Redesigning a minibinder against a tautomerase family protein

The target is a tautomerase family protein from a Chloroflexota bacterium: MINYTCIVQEGVVPNDLRAKLAANIKRISASVLDIDADSIPLEYSEIRNGFGFRGGEVSTTSMIRGQLTEPIDQETREDFMKQLLDMWRAETGCSVDELIVSVRDPQ

The starting binder is: MKKRKERLLKQIEGVIERLEKNEDDPDDIQVIVILEVDDDDEEIIEAKNKKEALKELKKLIEELKNE

Co-folded model of the target and the binder:
């Protein structure tokens, strides 16, 4: 099982695209983890422009934050994160410098 | 290894300078800081407001300088 908080900045990811991105995240997660896409919680957290930082400077970087309830192996994690990254970039047109994907094992 | 620490300190100091510069910021603005540790490794700091972000960043500077 996995749940998501996707961090986006005001004005960077259009509201009408966010539903499609969420559906795609759930579809990819369902395929990789062999779970029901409709069971995956996902919410957006919007931050104000100028309050996201990357590399010490103001950044418009978006974030896909997945929290697993059970660990996955590193090879699966890397493939999973790549699929999410590739999908988000295809939909938004952003560069790799404008997106971070994090899929974390339980603590 | 020394290059990693120097890189982190520079990034943290840059964020602190930017946050301390703006006096008009609301108290409850969420701050996200992505520190680039190396090519494929990032540290993420999330703070519920600017004051908490500054506190976390200053604490991290002191920890890095002492290590």
């Amino acid at each position: 099982m996995i749940n998501y908080t996707c961090i986006v900045q005001e004005g960077v990811v259009p509201n009408d695209l966010r539903a499609k991105l969420a559906a795609n995240i759930k579809r990819i997660s369902a395929s990789v983890l062999d779970i029901d896409a409709d069971s995956i919680p996902l919410e957006y957290s919007e931050i104000r422009n100028g309050f996201g930082f990357r590399g010490g400077e103001v950044s418009t970087t978006s974030m896909i934050r997945g929290q697993l309830t059970e660990p996955i192996d590193q090879e699966t994690r890397e493939d999973f994160m790549k699929q999410l990254l590739d999908m988000w970039r295809a939909e938004t047109g952003c560069s790799v410098d404008e997106l971070i994907v994090s899929v974390r094992d339980p603590q | 290894m020394k290059k990693r620490k120097e890189r982190l300190l520079k990034q943290i100091e840059g964020v602190i300078e930017r946050l301390e510069k703006n006096e008009d910021d609301p108290d409850d603005i969420q701050v996200i800081v992505i520190l680039e540790v190396d090519d494929d490794d990032e540290e993420i700091i999330e703070a519920k407001n600017k004051k908490e972000a500054l506190k976390e960043l200053k604490k991290l500077i002191e920890e890095l300088k002492n290590e």

All structures and effects on binding described here are computed, not measured.

The first design puts valine in place of the binder's Asp25 and serine in place of Ile34. The predicted effect on binding is severely detrimental. Originally, loop residue Asp25 rests against target Phe51, while Ile34, on the first strand, meets target Arg54, Thr61 and Ile100. Small, polar serine may leave that patch uncovered, but the complex cannot be modelled reliably, so the cause is uncertain. The starting binder remains the incumbent, the best design so far.

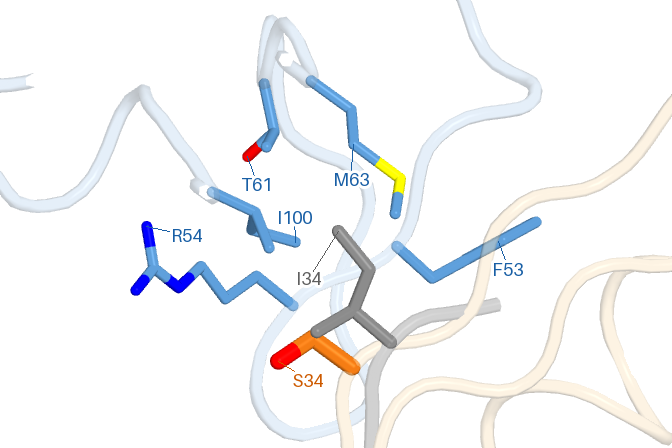
Serine in place of Ile34 near target Arg54, Thr61 and Ile100, with the old side chain gray, the new one orange and target residues blue. The close-ups each come from a single predicted structure, whose polar contacts are dashed; the description keeps to bonds found in a majority of the models.

Next, the binder's first helix receives histidine in place of Gln11 and leucine in place of both Gly14 and Val15. Per the model, this probably lowers affinity. The original residues lie along target Phe53, Gly55 and Gly56. Added bulk could crowd this close approach, though no dependable binding arrangement emerges to show it.

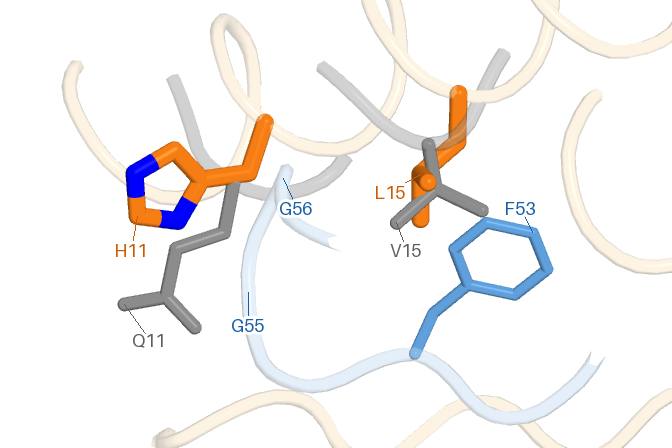
Leucine in place of Val15 and histidine in place of Gln11, with target Phe53, Gly55 and Gly56.

If the binder is given arginine in place of Lys10 and phenylalanine in place of Ile32, it is predicted to bind better. Position 10 has no lasting target contact either way. On the first strand, Phe32 keeps the backbone hydrogen bonds to target Phe51 and Phe53 and the contacts with Ile7 and Ile47, and also reaches Met63. The larger ring plausibly fills this hydrophobic patch more fully. Both replacements enter the incumbent.

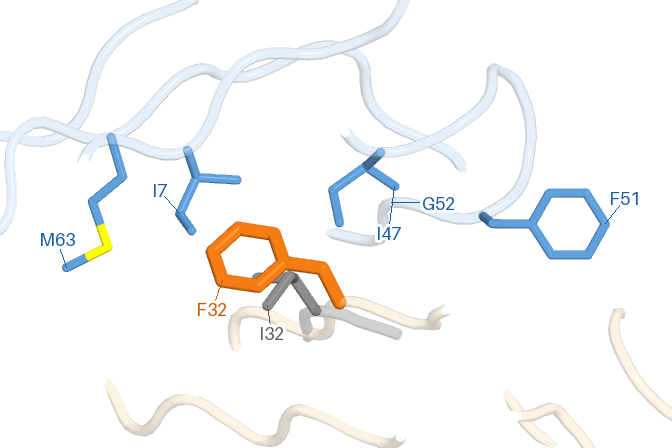
Phenylalanine in place of Ile32, with target Ile7, Ile47 and Met63.

With leucine in place of Val15, glutamate in place of Asp25 and arginine in place of Glu46, the binder's predicted affinity trails the incumbent's. Leu15 loses target Gly56, and Glu25 loses Phe51. On the second strand, Arg46 meets target Ile7 but gives up a salt bridge to Arg65, whose positive charge may now repel it.

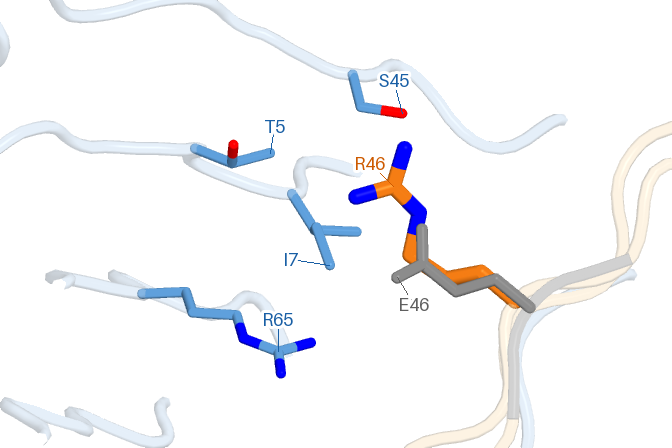
Arginine in place of Glu46, with target Ile7, Ser45 and Arg65.

Here's the takeaway for serine in place of the binder's Leu19, glutamine in place of Glu36 and proline in place of Ile44: modelled binding deteriorates. Ser19, on the first helix, only grazes target Phe53, and neutral Gln36 loses the salt bridge to Arg54. Pro44 still contacts target Met63, but proline generally suits strands poorly. A new salt bridge from binder Glu43 to target Arg104 apparently cannot compensate.

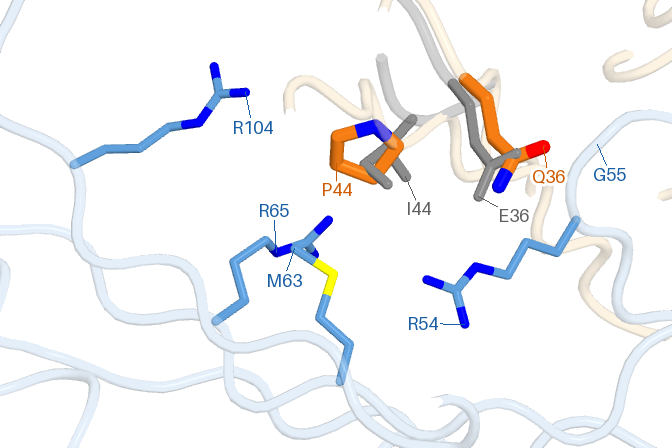
Glutamine in place of Glu36 and proline in place of Ile44, with target Arg54, Met63 and Arg104.

Giving the binder serine in place of Gly14, lysine in place of Arg18 and lysine in place of Gln30 has a favorable predicted effect. Ser14 turns a glancing contact with target Gly56 into a closer one with a hydrogen bond to its backbone. Lys18 keeps target Phe53, also bonds to the Gly56 backbone and forms a salt bridge with Glu57. Lys30 preserves contacts with target Ser45 and Ile47, and binder Glu46 gains a hydrogen bond to Ser45. Better polar pairing between helix and target loop may explain the gain, and all three replacements are kept.

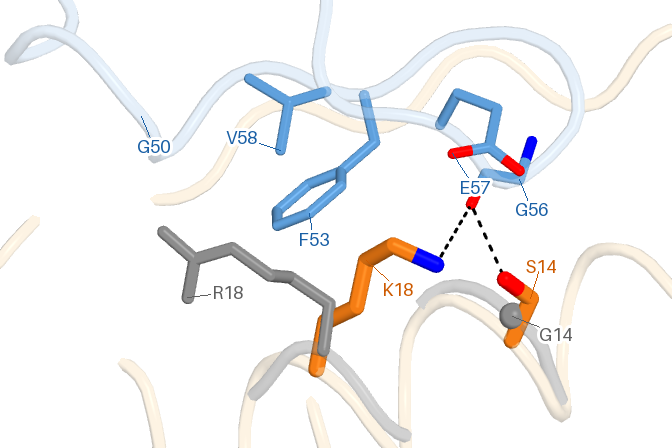
Lysine in place of Arg18 and serine in place of Gly14, with target Phe53, Gly56 and Glu57.

Per the model, tyrosine in place of the binder's Phe32 with serine in place of Glu46 probably weakens binding. Tyr32 retains the ring's contacts but brings a hydroxyl into hydrophobic surroundings, which may be costly. Ser46 loses the hydrogen bond to target Ser45 and the salt bridge to Arg65. Either replacement could be responsible.

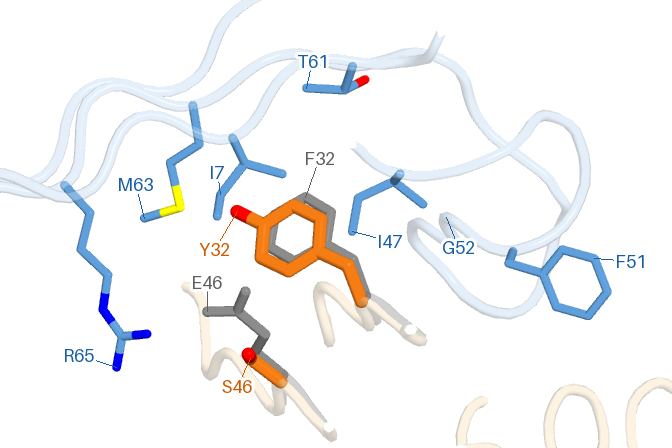
Tyrosine in place of Phe32 and serine in place of Glu46, with target Ile7, Ile47, Met63 and Arg65.

If the binder is given aspartate in place of Glu36 and glutamine in place of Glu46, it is expected to bind much as before. The shorter Asp36 makes less contact but keeps the salt bridge to target Arg54. Gln46 gives up target Ser45, meets Ile7 and hydrogen-bonds to Arg65, suggesting that a negative charge is dispensable here. The incumbent stays.

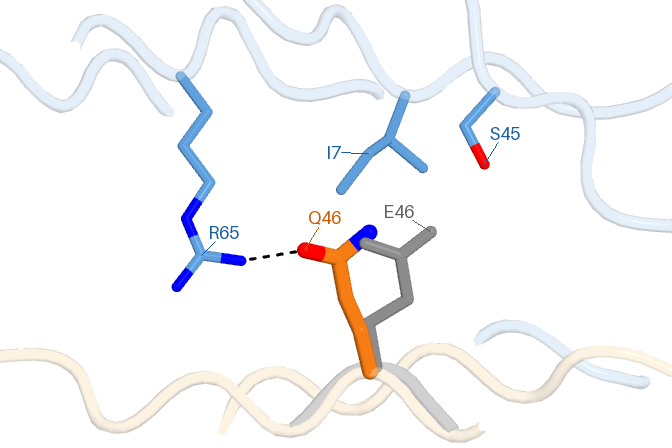
Glutamine in place of Glu46, with target Ile7, Ser45 and Arg65.

The computed affinity conferred by tyrosine in place of the binder's Asp25, arginine in place of Phe32 and serine in place of Glu36 falls far below the incumbent's. Tyr25 still meets target Phe51. Arg32 loses target Met63 and sets a charge against Ile7 and Ile47, probably a poor match. Ser36 leaves the interface, and binder Glu46 loses its bond to target Ser45.

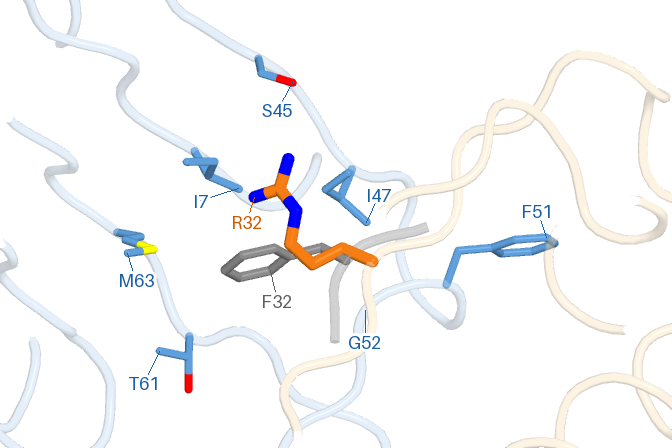
Arginine in place of Phe32, with target Ile7, Ile47 and Met63.

For tyrosine in place of the binder's Lys18 and valine in place of Glu36, the takeaway is that predicted binding holds steady. Tyr18 gives up the polar links to target Gly56 and Glu57 but lies against Phe53 and Val58. Val36 only brushes target Arg54 and Gly55. Hydrophobic contact may offset the lost salt bridges, neither of which seems essential. The incumbent is retained.

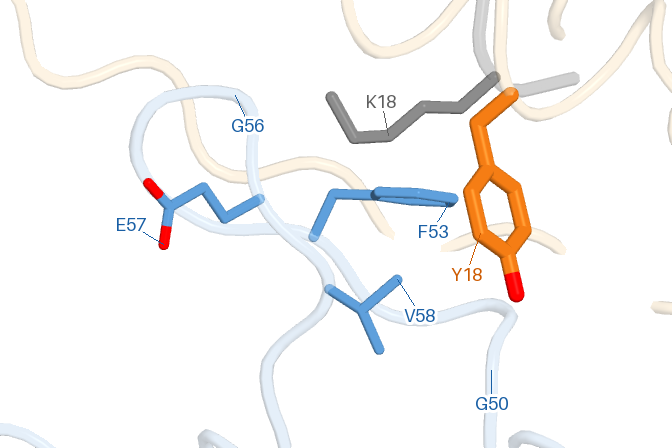
Tyrosine in place of Lys18, with target Phe53, Glu57 and Val58.

The predicted effect of valine in place of Asp41 and alanine in place of Glu46, both on the binder's second strand, is favorable. Val41 lightly touches target Ile100, where aspartate had no stable contact. Ala46 merely skims target Ile7 and Arg65, giving up the salt bridge and the bond to Ser45. Binder Lys30 also loses target Ser45, and Glu36 loses Gly55. These contacts do not explain the gain, though removing charges near hydrophobic surface might. This design becomes the incumbent.

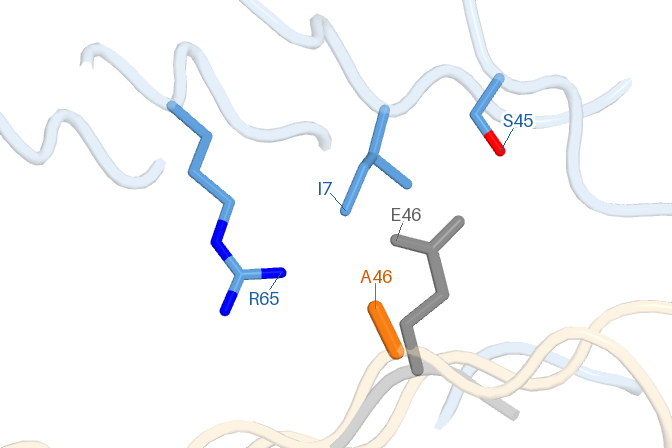
Alanine in place of Glu46, with target Ile7, Ser45 and Arg65.

Per the model, aspartate in place of the binder's Pro26 with isoleucine in place of Phe32 probably lowers affinity sharply. In the binder's loop, Asp26 and Asp24 form salt bridges with target Arg48, while Asn22 takes over from Asp25 against Phe51. Ile32 touches target Ile7 and Met63 but misses Ile47. Isoleucine again covers only part of the patch, which supports a role for the ring, although losing proline may also loosen the loop.

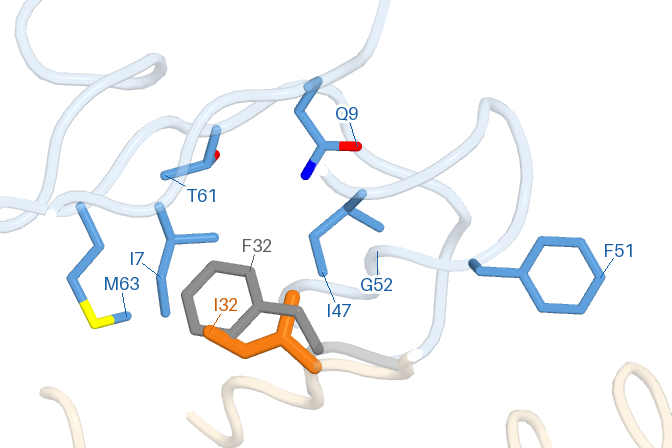
Isoleucine in place of Phe32, with target Ile7, Ile47 and Met63.

Given lysine in place of Glu23 in its loop and glutamate in place of Lys65 in its second helix, the binder is predicted to bind no differently. Neither position engages the target steadily before or after, which probably explains why both charges can be reversed. Neither replacement is kept.

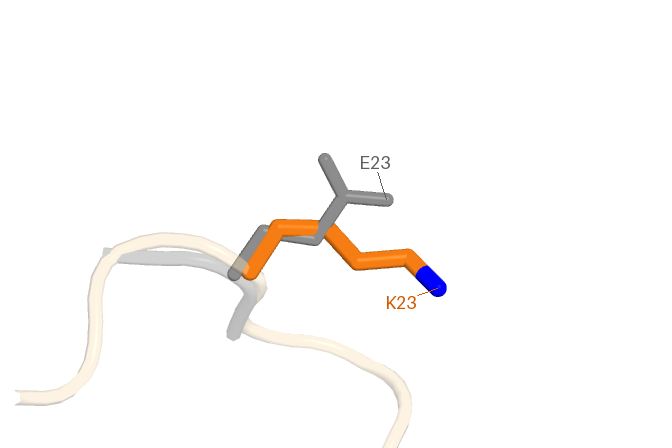
Lysine in place of Glu23, with no target residue close enough to draw.

The modelled affinity conferred by arginine in place of the binder's Lys3 and aspartate in place of Arg4 roughly equals the incumbent's. Both sit at the start of the first helix, without persistent target contacts in either form, and the incumbent stands.

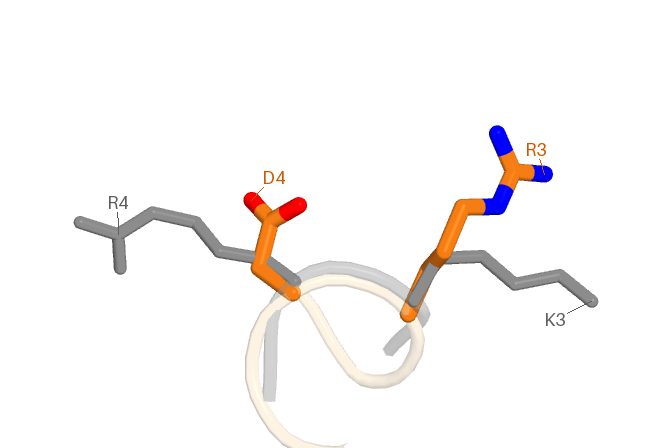
Arginine in place of Lys3 and aspartate in place of Arg4, with no target residue near enough to show.

Here's the takeaway for tyrosine in place of the binder's Val15 and leucine in place of Val41: predicted binding deteriorates greatly. Tyr15 keeps valine's contacts and adds hydrogen bonds to the backbone of target Gly55 and Gly56. However, binder Ser14 loses close contact with Gly56, Lys18 its bond to Gly56, and Ile34 its backbone bond to Gly55. Leu41 slips off target Ile100. The bulky ring probably disturbs its neighbors, consistent with the setbacks in designs carrying Leu15.

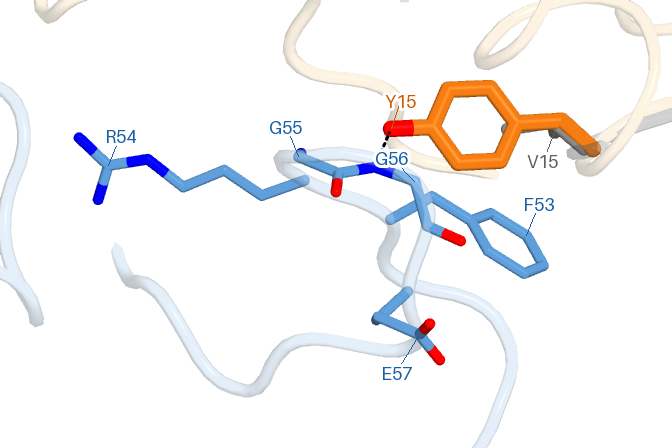
Tyrosine in place of Val15, with target Phe53, Gly55 and Gly56.

The computed effect of glutamate in place of the binder's Gln11 and proline in place of Asp25 is detrimental. Glu11 adds hydrogen bonds to the backbone of target Gly55 and Gly56, but binder Ser14 loses its close fit against Gly56. Pro25 keeps target Phe51, now joined by binder Asn22. The contacts leave the decline largely unexplained.

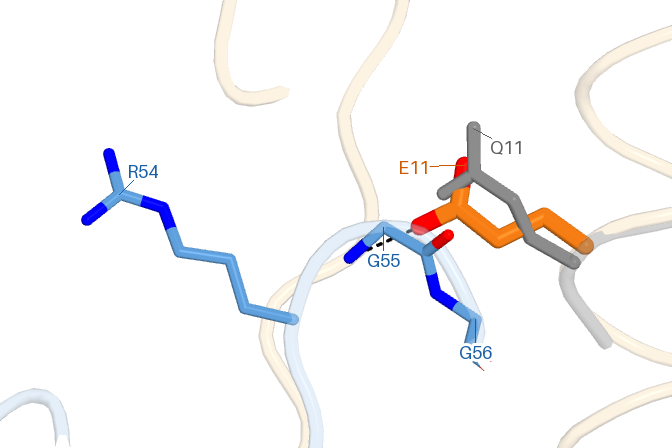
Glutamate in place of Gln11, with target Gly55 and Gly56.

Per the model, leucine in place of the binder's Asp25 with lysine in place of Glu62 probably reduces affinity. Leu25 meets target Phe51 as aspartate does, and position 62, on the second helix, stays clear of the target. The contacts offer no cause, but aspartate may help shape the loop, since every design replacing it fares worse.

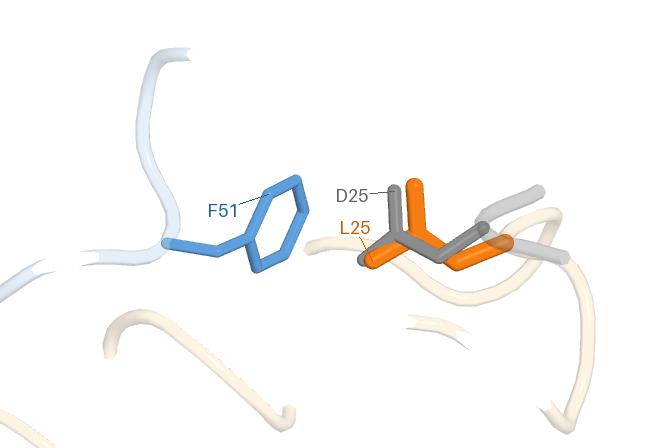
Leucine in place of Asp25, with target Phe51.

If the binder is given tyrosine in place of Leu19 and alanine in place of Ile44, it is expected to bind far worse. Leu19 lies against target Phe51 and Phe53, whereas Tyr19 keeps Phe53 and hydrogen-bonds to the Phe51 backbone. Ala44 retains target Met63 and adds a backbone hydrogen bond to Arg65. Despite gains elsewhere, binder Val31 and Val33 lose target Phe53, and Val15 loses Gly56, suggesting that the hydrophobic cluster around Phe53 is disrupted.

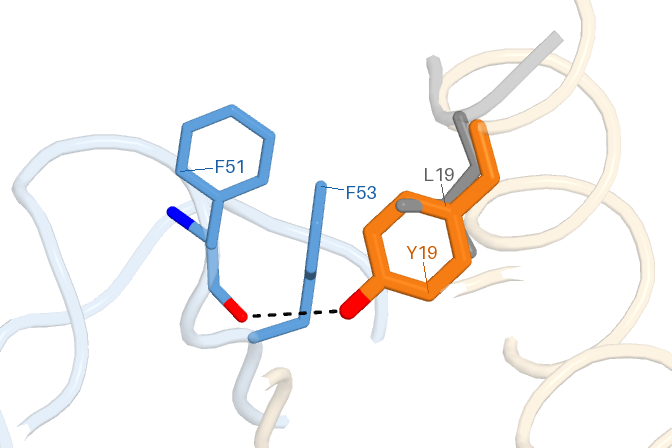
Tyrosine in place of Leu19, with target Phe51 and Phe53.

With leucine in place of both Gln11 and Ile34, and serine in place of Glu36, the binder's expected affinity trails the incumbent's by a wide margin. Leu11 preserves contact with target Gly55 and Gly56. Leu34 keeps its backbone bonds but loses target Ile100, and Ser36 loses the salt bridge to Arg54. Since Val36 was tolerated earlier, the salt bridge alone seems an unlikely explanation, and isoleucine's shape may matter.

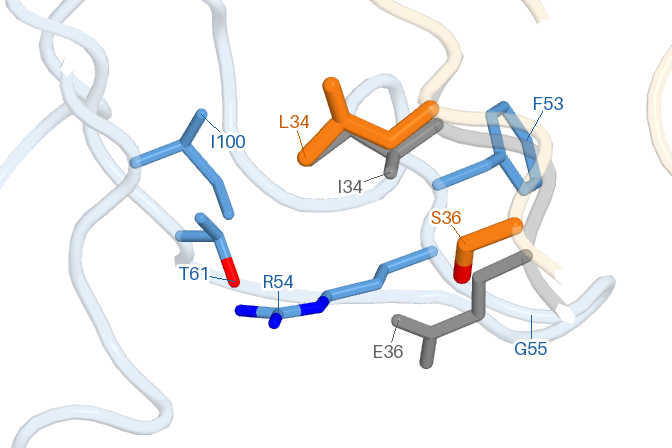
Leucine in place of Ile34 and serine in place of Glu36, with target Arg54, Thr61 and Ile100.

The best design overall carries Arg10, Ser14, Lys18, Lys30, Phe32, Val41 and Ala46. It is predicted to bind far better than the starting binder, with a confidently modelled interface. Its sequence is: MKKRKERLLRQIESVIEKLEKNEDDPDDIKVFVILEVDDDVEEIIAAKNKKEALKELKKLIEELKNE

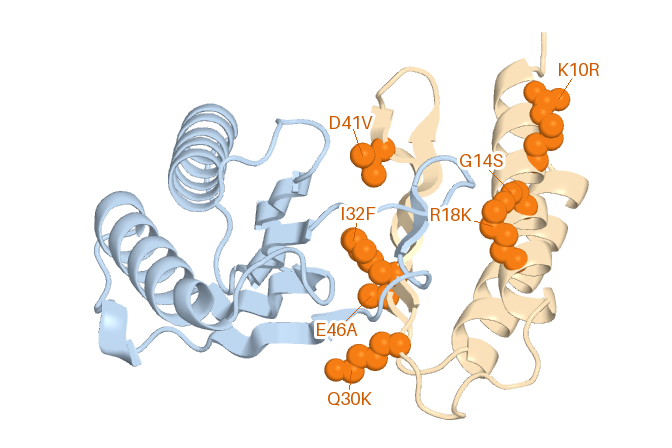
The final complex, with the target pale blue, the binder pale orange and side chains that differ from the start as orange spheres.

The predictions favor a binder strand that pairs with the target backbone at Phe51, Phe53 and Gly55 and carries well-fitting hydrophobic side chains: phenylalanine at 32 across target Ile7, Ile47 and Met63, and isoleucine at 34 reaching Ile100. Binder Val15, Leu19, Val31 and Val33 surround target Phe53, while Ile44 covers Met63. Toward the target's Gly56 loop, the preferred binder has Gln11, a small hydrogen-bonding residue at 14, and lysine or possibly tyrosine at 18. It retains Asp25 and Ile29 beside target Phe51 and an acidic residue at 36 facing Arg54, and combines valine at 41 with alanine at 46.

The predictions disfavor extra bulk at binder position 15, a much smaller or larger residue at 19, polar groups at 32, and replacing Asp25 or Ile34. Because replacements were always made together, these preferences are inferences. They suggest that this target values an undisturbed hydrophobic fit above added hydrogen bonds or salt bridges.